# Mutating an antibody Fv against KstR2

The target is the actinomycete transcriptional repressor KstR2: MSVVEPPPRAVAARSRLLRAAVEAFATKGFDATTTRDIATGAQMSPAAVYVHFRSKEEVLYELSDAGHRSFLTLIDDADDSAKPPAARLRAVIGALAAHHARDHVWSRVVNYELDSLSVEHREAIGVMRKEVARRVGTIVDAGITSGVFDVDDPQATTTLLLSMGVDVARWYRESGLMTPEQIGEFQADMAARIVGAG

The starting binder is an antibody Fv: VH: EVQLVESGPGLVQPSQSLSITCTVSGFSLSNANVHWVRQSPGKGLEWLGVIFSGDYTDYNAAFISRLSITKDNSKSQVFFKMNSLQPNDTAVYYCDRSLSLDYSFDYWGQGTLVTVSA VL: DVLMTQSPLSLPVSLGDQASISCRSSQTLESGGGNNYLEWYLQKPGQSPKLLIYKASNRFYGVPDRFSGSGSGTDFTLKISRVEAEDLGVYYCFQNFQDTLTFGGGTKLEIK

Predicted complex (target, then binder):
């Protein structure tokens, strides 16, 4: 029988380590990043990393877990099921795209370092990735059922729509011409065209 | 619509415990972090602690000995408990959302005034 | 703890003026990766604070472009290019880099 233990009580150091790890993983990649790199970025001793995490892989897992939970919350924030499917799709795709731009460094780590996770952690993250796809797919299906979307392959279309947003994290730069909000609005417009609603 | 709503006792006697419930809607507590911040008359804002989506907590060092933050994801409620209140604990108490690992507070509750009698 | 010192404490303006608010931290807020973990919040009368700027210079969703943040390390500035009536209230800087997170004491933006 599994008993839920109360979480450990801590002074706020864990998030500082995780933020430093995001920057290191995004710059050097997972394999080349050492725990010393993480500690240096957080302005802490290397020993402090091991107080919070057993391994570099646990750090990546925490980042990936938190990142995917944020994707789910952004969908919750954006999706009003009382709205027409086209409005729902625009809002969700726009929010995800804008997020990938705002947090492009973190989003790169979250989306492109999955192969570095242990099998067990990769499977856990996979459950959340499937749920993100299911939620967007539900909107696509609602539009098909109501006759407003013209989509031959809903599953492939859903994958395409999500892939557009993920790719923003690869190329977005703060010095670029478009703000995260403008990127979101652009991808919302493109999503509507892809599904035949716009 | 994202909302956070604090519900607390209003008046507390010195040395007693304070319990405040933050009820959230429009998002899942399993996918977001909830912070507690208070605002004292004339003192400004103080961060007190956080409970993360994964149930870990971090606390302000000045409060860690008397503050406990817990939650019930299924009820969409976060529980704030602080022991040994003194008059200088009089403040408006807020629960605030953040996503991911950022301590950026994108949604705030309306706050609940707690007065500790002198 | 990181001490966050704002100046001025009160900033009287006329509508349409430029406004500049300073925040200084007792320790660096710059990470090894060059990010500055400094935020600005506005609390309008009778309301909860609202996020304006994160990571020193990035406007939060819905924040007008007359707001701009700048600075690095220990010295940070919020500028409002043309003050409007809805900008009045108390501005707080906030650091979310060091262990215990801390707010500045506030700067009240008010009409002359």
């Amino acid at each position: 029988m599994s008993v839920v233990e109360p979480p450990p009580r801590a002074v706020a150091a864990r998030s500082r380590l995780l933020r430093a790890a995001v920057e290191a993983f995004a710059t050097k990649g997972f394999d080349a990043t050492t725990t010393r790199d993480i500690a240096t970025g957080a302005q802490m001793s290397p020993a402090a990393v091991y107080v919070h995490f057993r391994s570099k892989e646990e750090v990546l897992y925490e980042l990936s877990d938190a990142g995917h939970r944020s994707f789910l919350t952004l969908i919750d924030d954006a999706d009003d099921s009382a709205k027409p499917p086209a409005a729902r799709l625009r809002a969700v795709i726009g929010a995800l795209a804008a997020h990938h731009a705002r947090d492009h460094v973190w989003s790169r780590v979250v989306n492109y370092e999955l192969d570095s996770l242990s099998v067990e952690h990769r499977e856990a993250i996979g459950v959340m990735r499937k749920e993100v796809a299911r939620r967007v797919g539900t909107i696509v299906d609602a539009g098909i059922t109501s006759g407003v979307f013209d989509v031959d392959d809903p599953q492939a279309t859903t994958t395409l729509l999500l892939s557009m947003g993920v790719d923003v994290a690869r190329w977005y730069r703060e010095s670029g011409l478009m703000t995260p909000e403008q990127i979101g609005e652009f991808q919302a417009d493109m999503a509507a065209r892809i599904v035949g609603a716009g | 619509e994202v909302q956070l709503v604090e519900s607390g006792p209003g008046l507390v006697q010195p040395s007693q415990s304070l319990s405040i419930t933050c009820t959230v809607s429009g998002f899942s507590l399993s996918n977001a972090n909830v912070h507690w911040v208070r605002q004292s008359p004339g003192k400004g804002l103080e961060w007190l602690g956080v409970i993360f989506s994964g149930d870990y907590t971090d606390y302000n060092a000045a409060f860690i000995s008397r503050l406990s933050i817990t939650k019930d994801n299924s009820k969409s409620q976060v529980f704030f408990k602080m022991n040994s209140l003194q008059p200088n604990d009089t403040a408006v108490y807020y629960c605030d959302r953040s996503l991911s690992l950022d301590y950026s507070f994108d949604y705030w509750g309306q706050g609940t005034l707690v007065t500790v009698s002198a | 703890d990181v001490l966050m010192t704002q100046s001025p404490l009160s900033l009287p303006v006329s509508l349409g003026d430029q406004a500049s608010i300073s925040c200084r931290s007792s320790q660096t807020l710059e990470s090894g990766g060059g990010n500055n973990y400094l935020e600005w919040y506005l609390q309008k009368p009778g309301q909860s604070p609202k996020l304006l700027i994160y990571k020193a210079s990035n406007r939060f969703y819905g924040v007008p472009d007359r707001f701009s943040g700048s600075g690095s390390g220990t010295d940070f500035t919020l500028k409002i290019s043309r003050v409007e009536a809805e900008d009045l209230g108390v501005y707080y800087c906030f650091q979310n880099f060091q262990d215990t997170l801390t707010f500045g004491g506030g700067t009240k933006l008010e009409i002359k």

The site is mostly helical. Heavy-chain loops meet the target's R69, L72, T73, L74, D77 and W106, while the light chain meets R16, R19 and E23. H: and L: mark the binder's heavy and light chains, each numbered sequentially, and target residues have no prefix. Every structure and binding verdict here is computed, not measured.

## H:T57V/H:R97V/L:F97Y/L:D99L

Should we prioritize this variant?

Prediction: No, binding falls far below the starting design's. H:T57 hydrogen-bonds to the P8 backbone, H:R97 and L:D99 form salt bridges with D77 and R16, and L:F97 rests on R16. The variant has no reliable pose. Trading polar partners for hydrocarbon may be the cause, but we cannot single out one mutation.

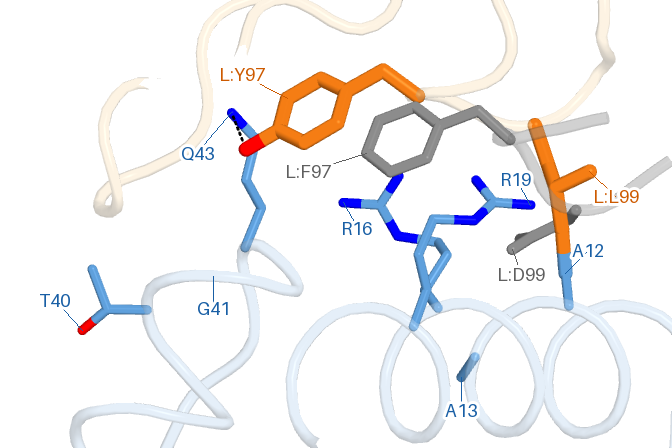
L:F97Y/L:D99L near R16, R19 and Q43, with old side chains gray, new ones orange and target residues blue. Throughout, dashed lines are the polar contacts of just the one model drawn; a bond that most other predictions lack is treated as absent in the text.

## H:S28N/H:N31F/H:S100I/H:Y103G

Should this combination be avoided?

Prediction: Yes, binding drops sharply. In CDR-H1, H:F31 still lies against R69 and L72 but cannot supply asparagine's hydrogen bond to R69, and H:N28 loses a faint touch on D76. In CDR-H3, H:I100 only grazes W106 and H:G103 gives up S15. Any of these losses could contribute.

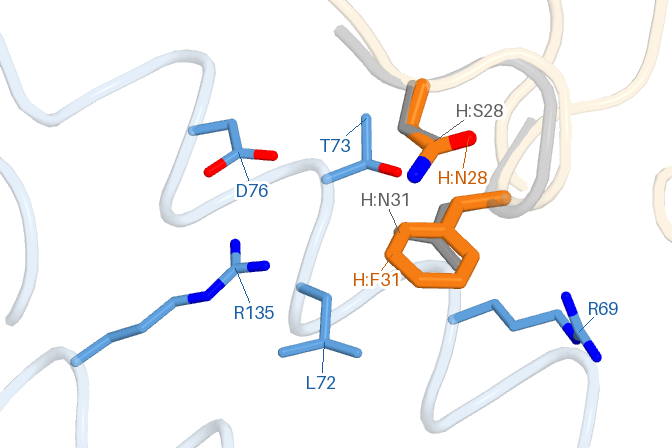
H:S28N/H:N31F near R69, L72, T73 and D76.

## H:N31M

Does H:N31M make a better or a worse binder?

Prediction: A much worse one. Methionine keeps the packing on R69 and L72, but the hydrogen bonds to R69 and T73 disappear. The pose shifts, pulling H:D58 and H:Y59 from their contacts with R9, A10 and A12. This lone mutation suggests that the small polar amide helps seat the whole binder.

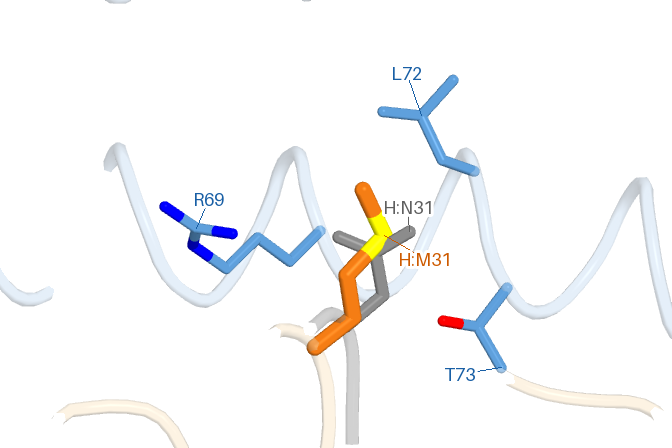
H:N31M beside R69, L72 and T73.

## H:D55A/H:R97K/H:L99K/L:Y61R

Would these mutations strengthen the grip?

Prediction: No, they weaken it greatly, and no dependable pose emerges. H:L99K puts a charge where leucine covers T73 and L74, which plausibly costs hydrophobic packing. However, the variant also alters the partner of D77, replaces the ring against E181 and changes H:D55 near P7, so the cause stays open.

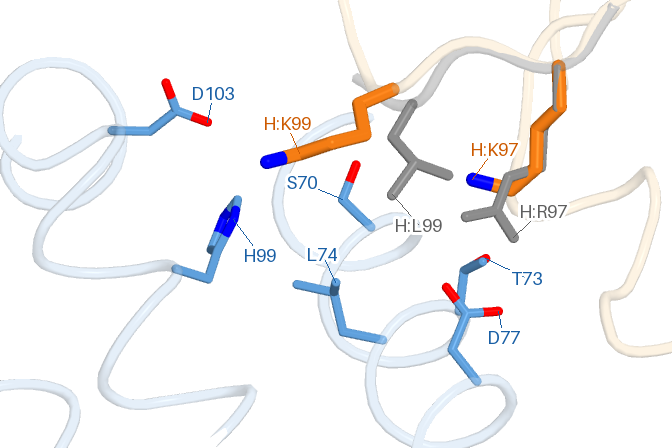
H:R97K/H:L99K laid onto the earlier design's pose, near T73, L74 and D77.

## H:Y103F

Is H:Y103F worth prioritizing?

Prediction: Not particularly, as binding is essentially unchanged. This CDR-H3 ring still packs on S15 after losing its hydrogen bond there, so the hydroxyl appears dispensable. We keep the starting design.

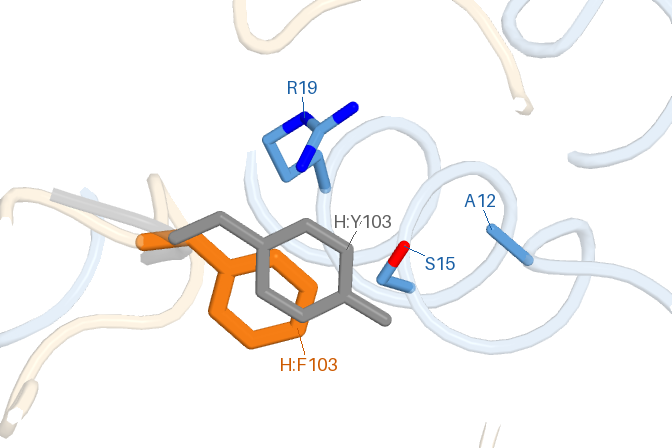
H:Y103F near A12, S15 and R19.

## H:N31Y/H:D55G/H:D102S/L:Q98G

Should we steer clear of this variant?

Prediction: Yes, binding falls steeply. H:Y31 packs on R69 and L72 but, like phenylalanine and methionine, lacks the hydrogen bond to R69. L:G98 loses the bond to R16, and H:Y59 and H:I64 let go of R9. Removing the charge of H:D102 near the acidic D103 does not rescue the combination.

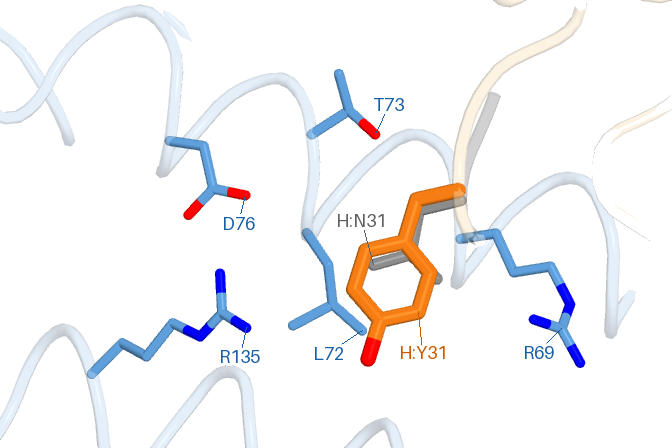
H:N31Y near R69, L72 and T73.

## L:T28H

Is the binder better or worse with L:T28H?

Prediction: Neither, it stays comparable. Threonine and histidine both merely brush Q43, so this CDR-L1 position seems peripheral. The mutation is not kept.

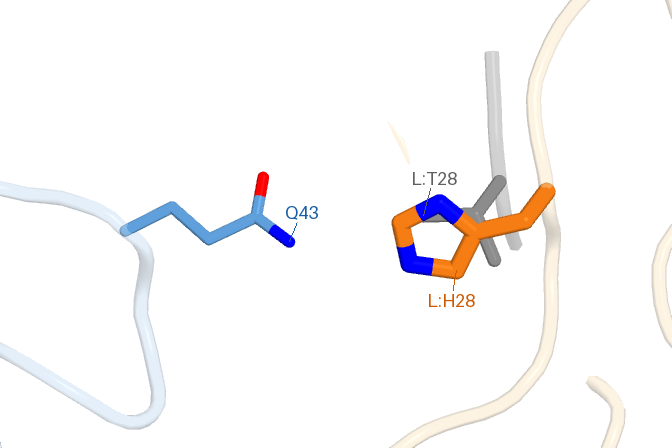
L:T28H beside Q43.

## H:L99I

Would H:L99I tighten the hold on the target?

Prediction: Yes, binding strengthens, and this becomes the best design so far. Isoleucine covers T73 and L74 as leucine does, but branches closer to the backbone, which may settle CDR-H3 differently. Elsewhere, H:F52 gains packing on R14, H:S100 a hydrogen bond to D103, and L:K55 a salt bridge with E174. H:S100 stops packing on W106, and H:Y103 on S15. The local contacts alone do not explain the gain.

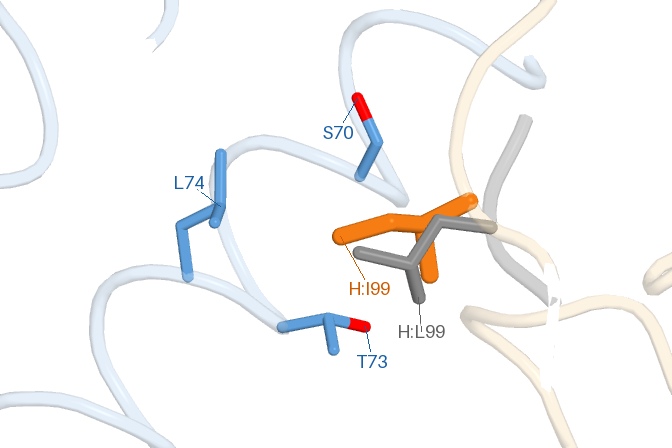
H:L99I beside S70, T73 and L74.

## H:Y56F/H:Y59P/L:N58S/L:F60L

Should this set go to the front of the queue?

Prediction: There is no particular reason, since binding matches the best design so far. In CDR-H2, the ring at H:56 moves from R14 to R9, and H:P59 loses tyrosine's contacts with R9, A10 and A12. In CDR-L2, the smaller side chains leave E174 and R102. The recently gained bonds to D103 and E174 also vanish, while L:E30 gains a backbone bond to Q43. The contacts do not tell us why so many losses are tolerated. We carry forward only H:L99I.

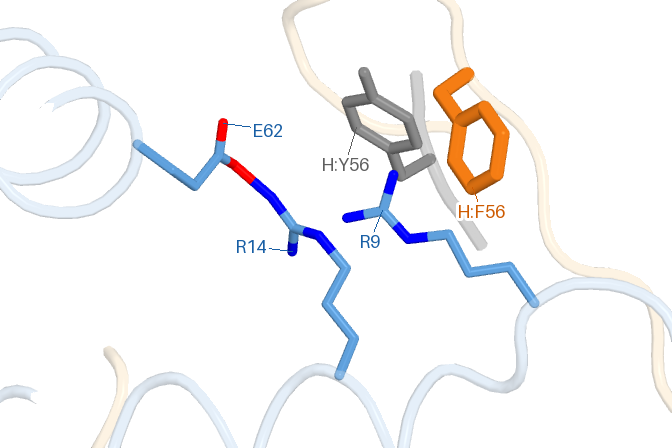
H:Y56F near R9, R14 and E62.

## H:S30A

Is H:S30A a mutation to avoid?

Prediction: Not necessarily, it is neutral. This CDR-H1 residue bonds to R69 through its backbone, which alanine does equally well. Serine stays.

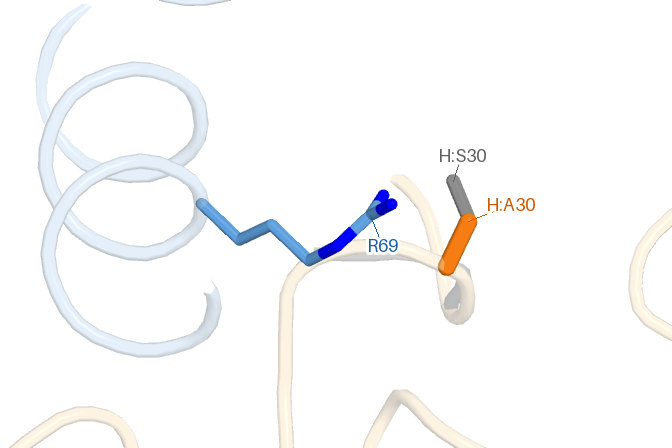
H:S30A beside R69.

## L:Y61F

Does L:Y61F leave us with a better or a worse binder?

Prediction: Neither, the two are comparable. The ring still rests on E181, although a backbone hydrogen bond there is lost. New contacts from H:A61 to V11 and L:Q98 to Q43 may compensate. We retain tyrosine.

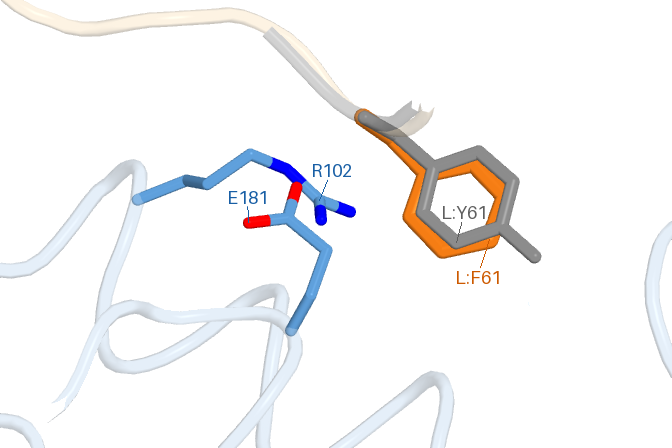
L:Y61F near R102 and E181.

## H:G26L

Would H:G26L firm up the grip?

Prediction: No, binding stays roughly where it is. Like glycine, leucine scarcely reaches D76 and D77, so the added bulk in CDR-H1 apparently finds nothing to pack against. It is not adopted.

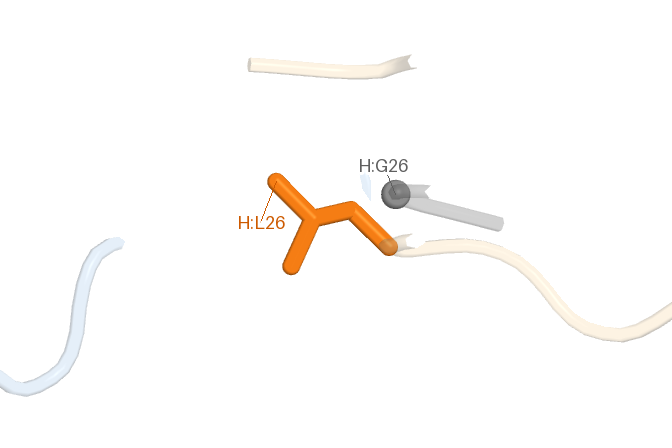
H:G26L, with no target residue close enough to be drawn.

## H:T57S/H:R97V/L:Y54N/L:D99N

Does this variant deserve priority?

Prediction: No, binding falls heavily, and the pose is too uncertain to interpret. In the best design so far, H:T57 and L:D99 make only glancing contacts, whereas H:R97 pairs with D77 and the framework residue L:Y54 packs on R102. Every variant replacing H:R97 fares badly, which hints that its salt bridge matters, but each also carries other mutations.

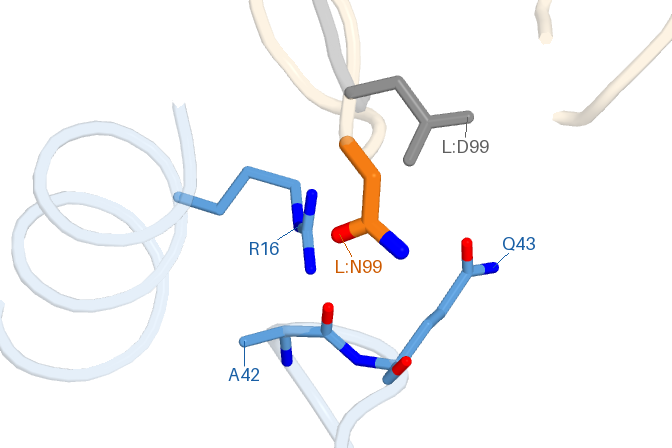
L:D99N laid onto the earlier design's pose, near R16, A42 and Q43.

## H:D102E

Should H:D102E be avoided?

Prediction: Not necessarily, binding holds about level. The longer acid loses aspartate's salt bridge with R19 and still sits against the like-charged D103. That bridge seems to add little, and we keep aspartate.

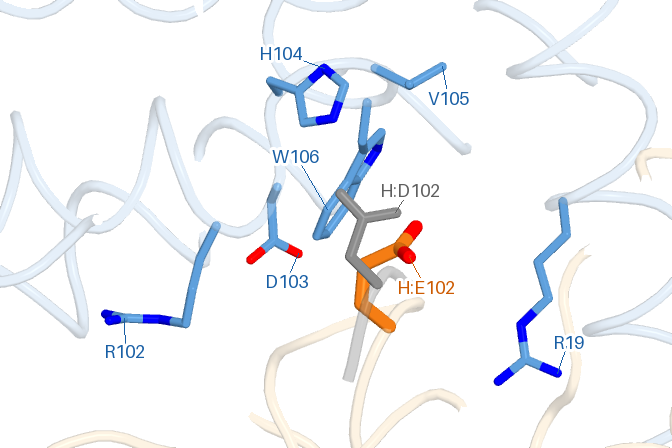
H:D102E near R19, D103 and W106.

## H:G54R/H:D55G/L:G33A/L:L101Y

Do these mutations make a better or a worse binder?

Prediction: A better one, and it becomes the best design so far. H:G54 has no lasting contact, but arginine reaches from CDR-H2 to form salt bridges with the acidic E62 and D65. H:D55G touches nothing steadily before or after, though it removes a nearby negative charge. L:A33 packs on E23, which glycine only skims, and L:Y101 reaches A12, which leucine does not. The charge pairing is an appealing explanation, but no variant isolates it.

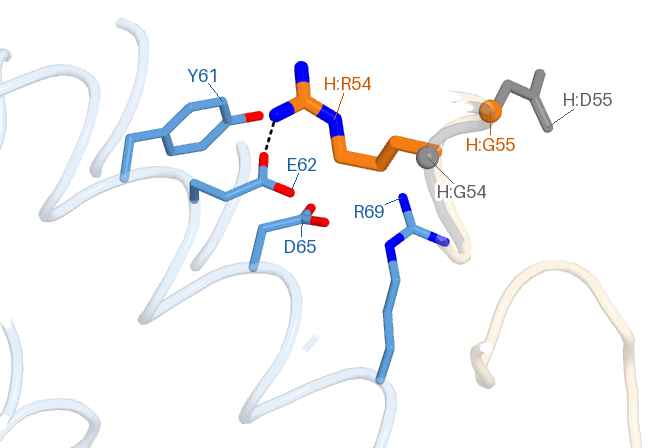
H:G54R/H:D55G near Y61, E62, D65 and R69.

## H:I99S

Would H:I99S strengthen the grip?

Prediction: No, it weakens it severely, leaving no trustworthy pose. Isoleucine packs on T73 and L74 and bonds to S70 through its backbone. Serine is probably too small and polar to cover that patch, a reading consistent with leucine's fit and with the poor lysine variant. Isoleucine stays.

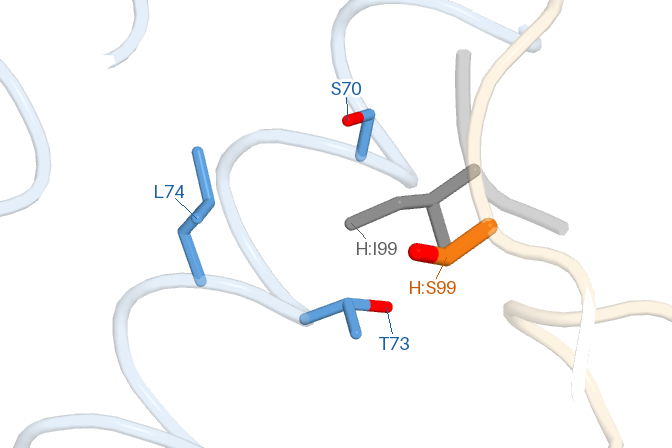
H:I99S near S70, T73 and L74.

## What KstR2 wants from a binder

The best design overall carries H:G54R/H:D55G/H:L99I/L:G33A/L:L101Y. It is predicted to bind far better than the start, with a confidently modelled interface.

Its sequence is: VH: EVQLVESGPGLVQPSQSLSITCTVSGFSLSNANVHWVRQSPGKGLEWLGVIFSRGYTDYNAAFISRLSITKDNSKSQVFFKMNSLQPNDTAVYYCDRSISLDYSFDYWGQGTLVTVSA VL: DVLMTQSPLSLPVSLGDQASISCRSSQTLESGAGNNYLEWYLQKPGQSPKLLIYKASNRFYGVPDRFSGSGSGTDFTLKISRVEAEDLGVYYCFQNFQDTYTFGGGTKLEIK

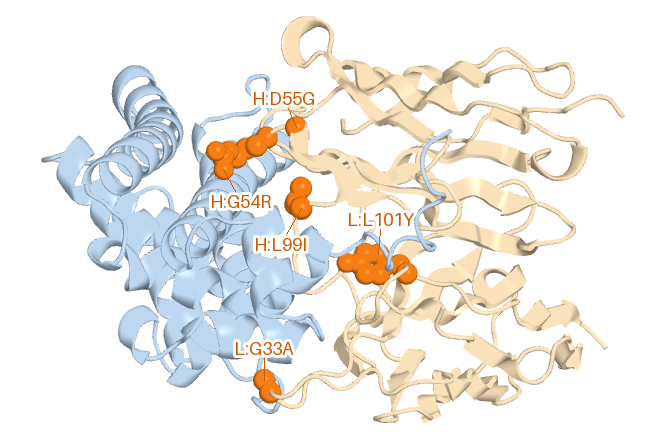
The final complex, with the target pale blue, the binder pale orange and side chains that differ from the start as orange spheres.

The predictions favor a branched hydrophobic side chain at H:99 against T73 and L74, with isoleucine ahead of leucine, and asparagine at H:31 to hydrogen-bond with R69. Single mutations support both choices.

With less certainty, they favor arginines facing the target's acids: H:R97 at D77, and H:R54 at E62 and D65. The favored design also has L:A33 against E23 and L:Y101 against A12. It retains hydrogen bonds from L:S31, L:N35 and L:Y37 to E23, and H:L101 packs on V22 and W106, though none of these retained residues is mutated here.

Predicted binding tolerates the changes tried at H:26, H:30 and L:28, glutamate at H:102, and phenylalanine at H:103 or L:61. The predictions argue against bulky replacements for H:N31, small polar or charged residues at H:99, and combinations that give up H:R97.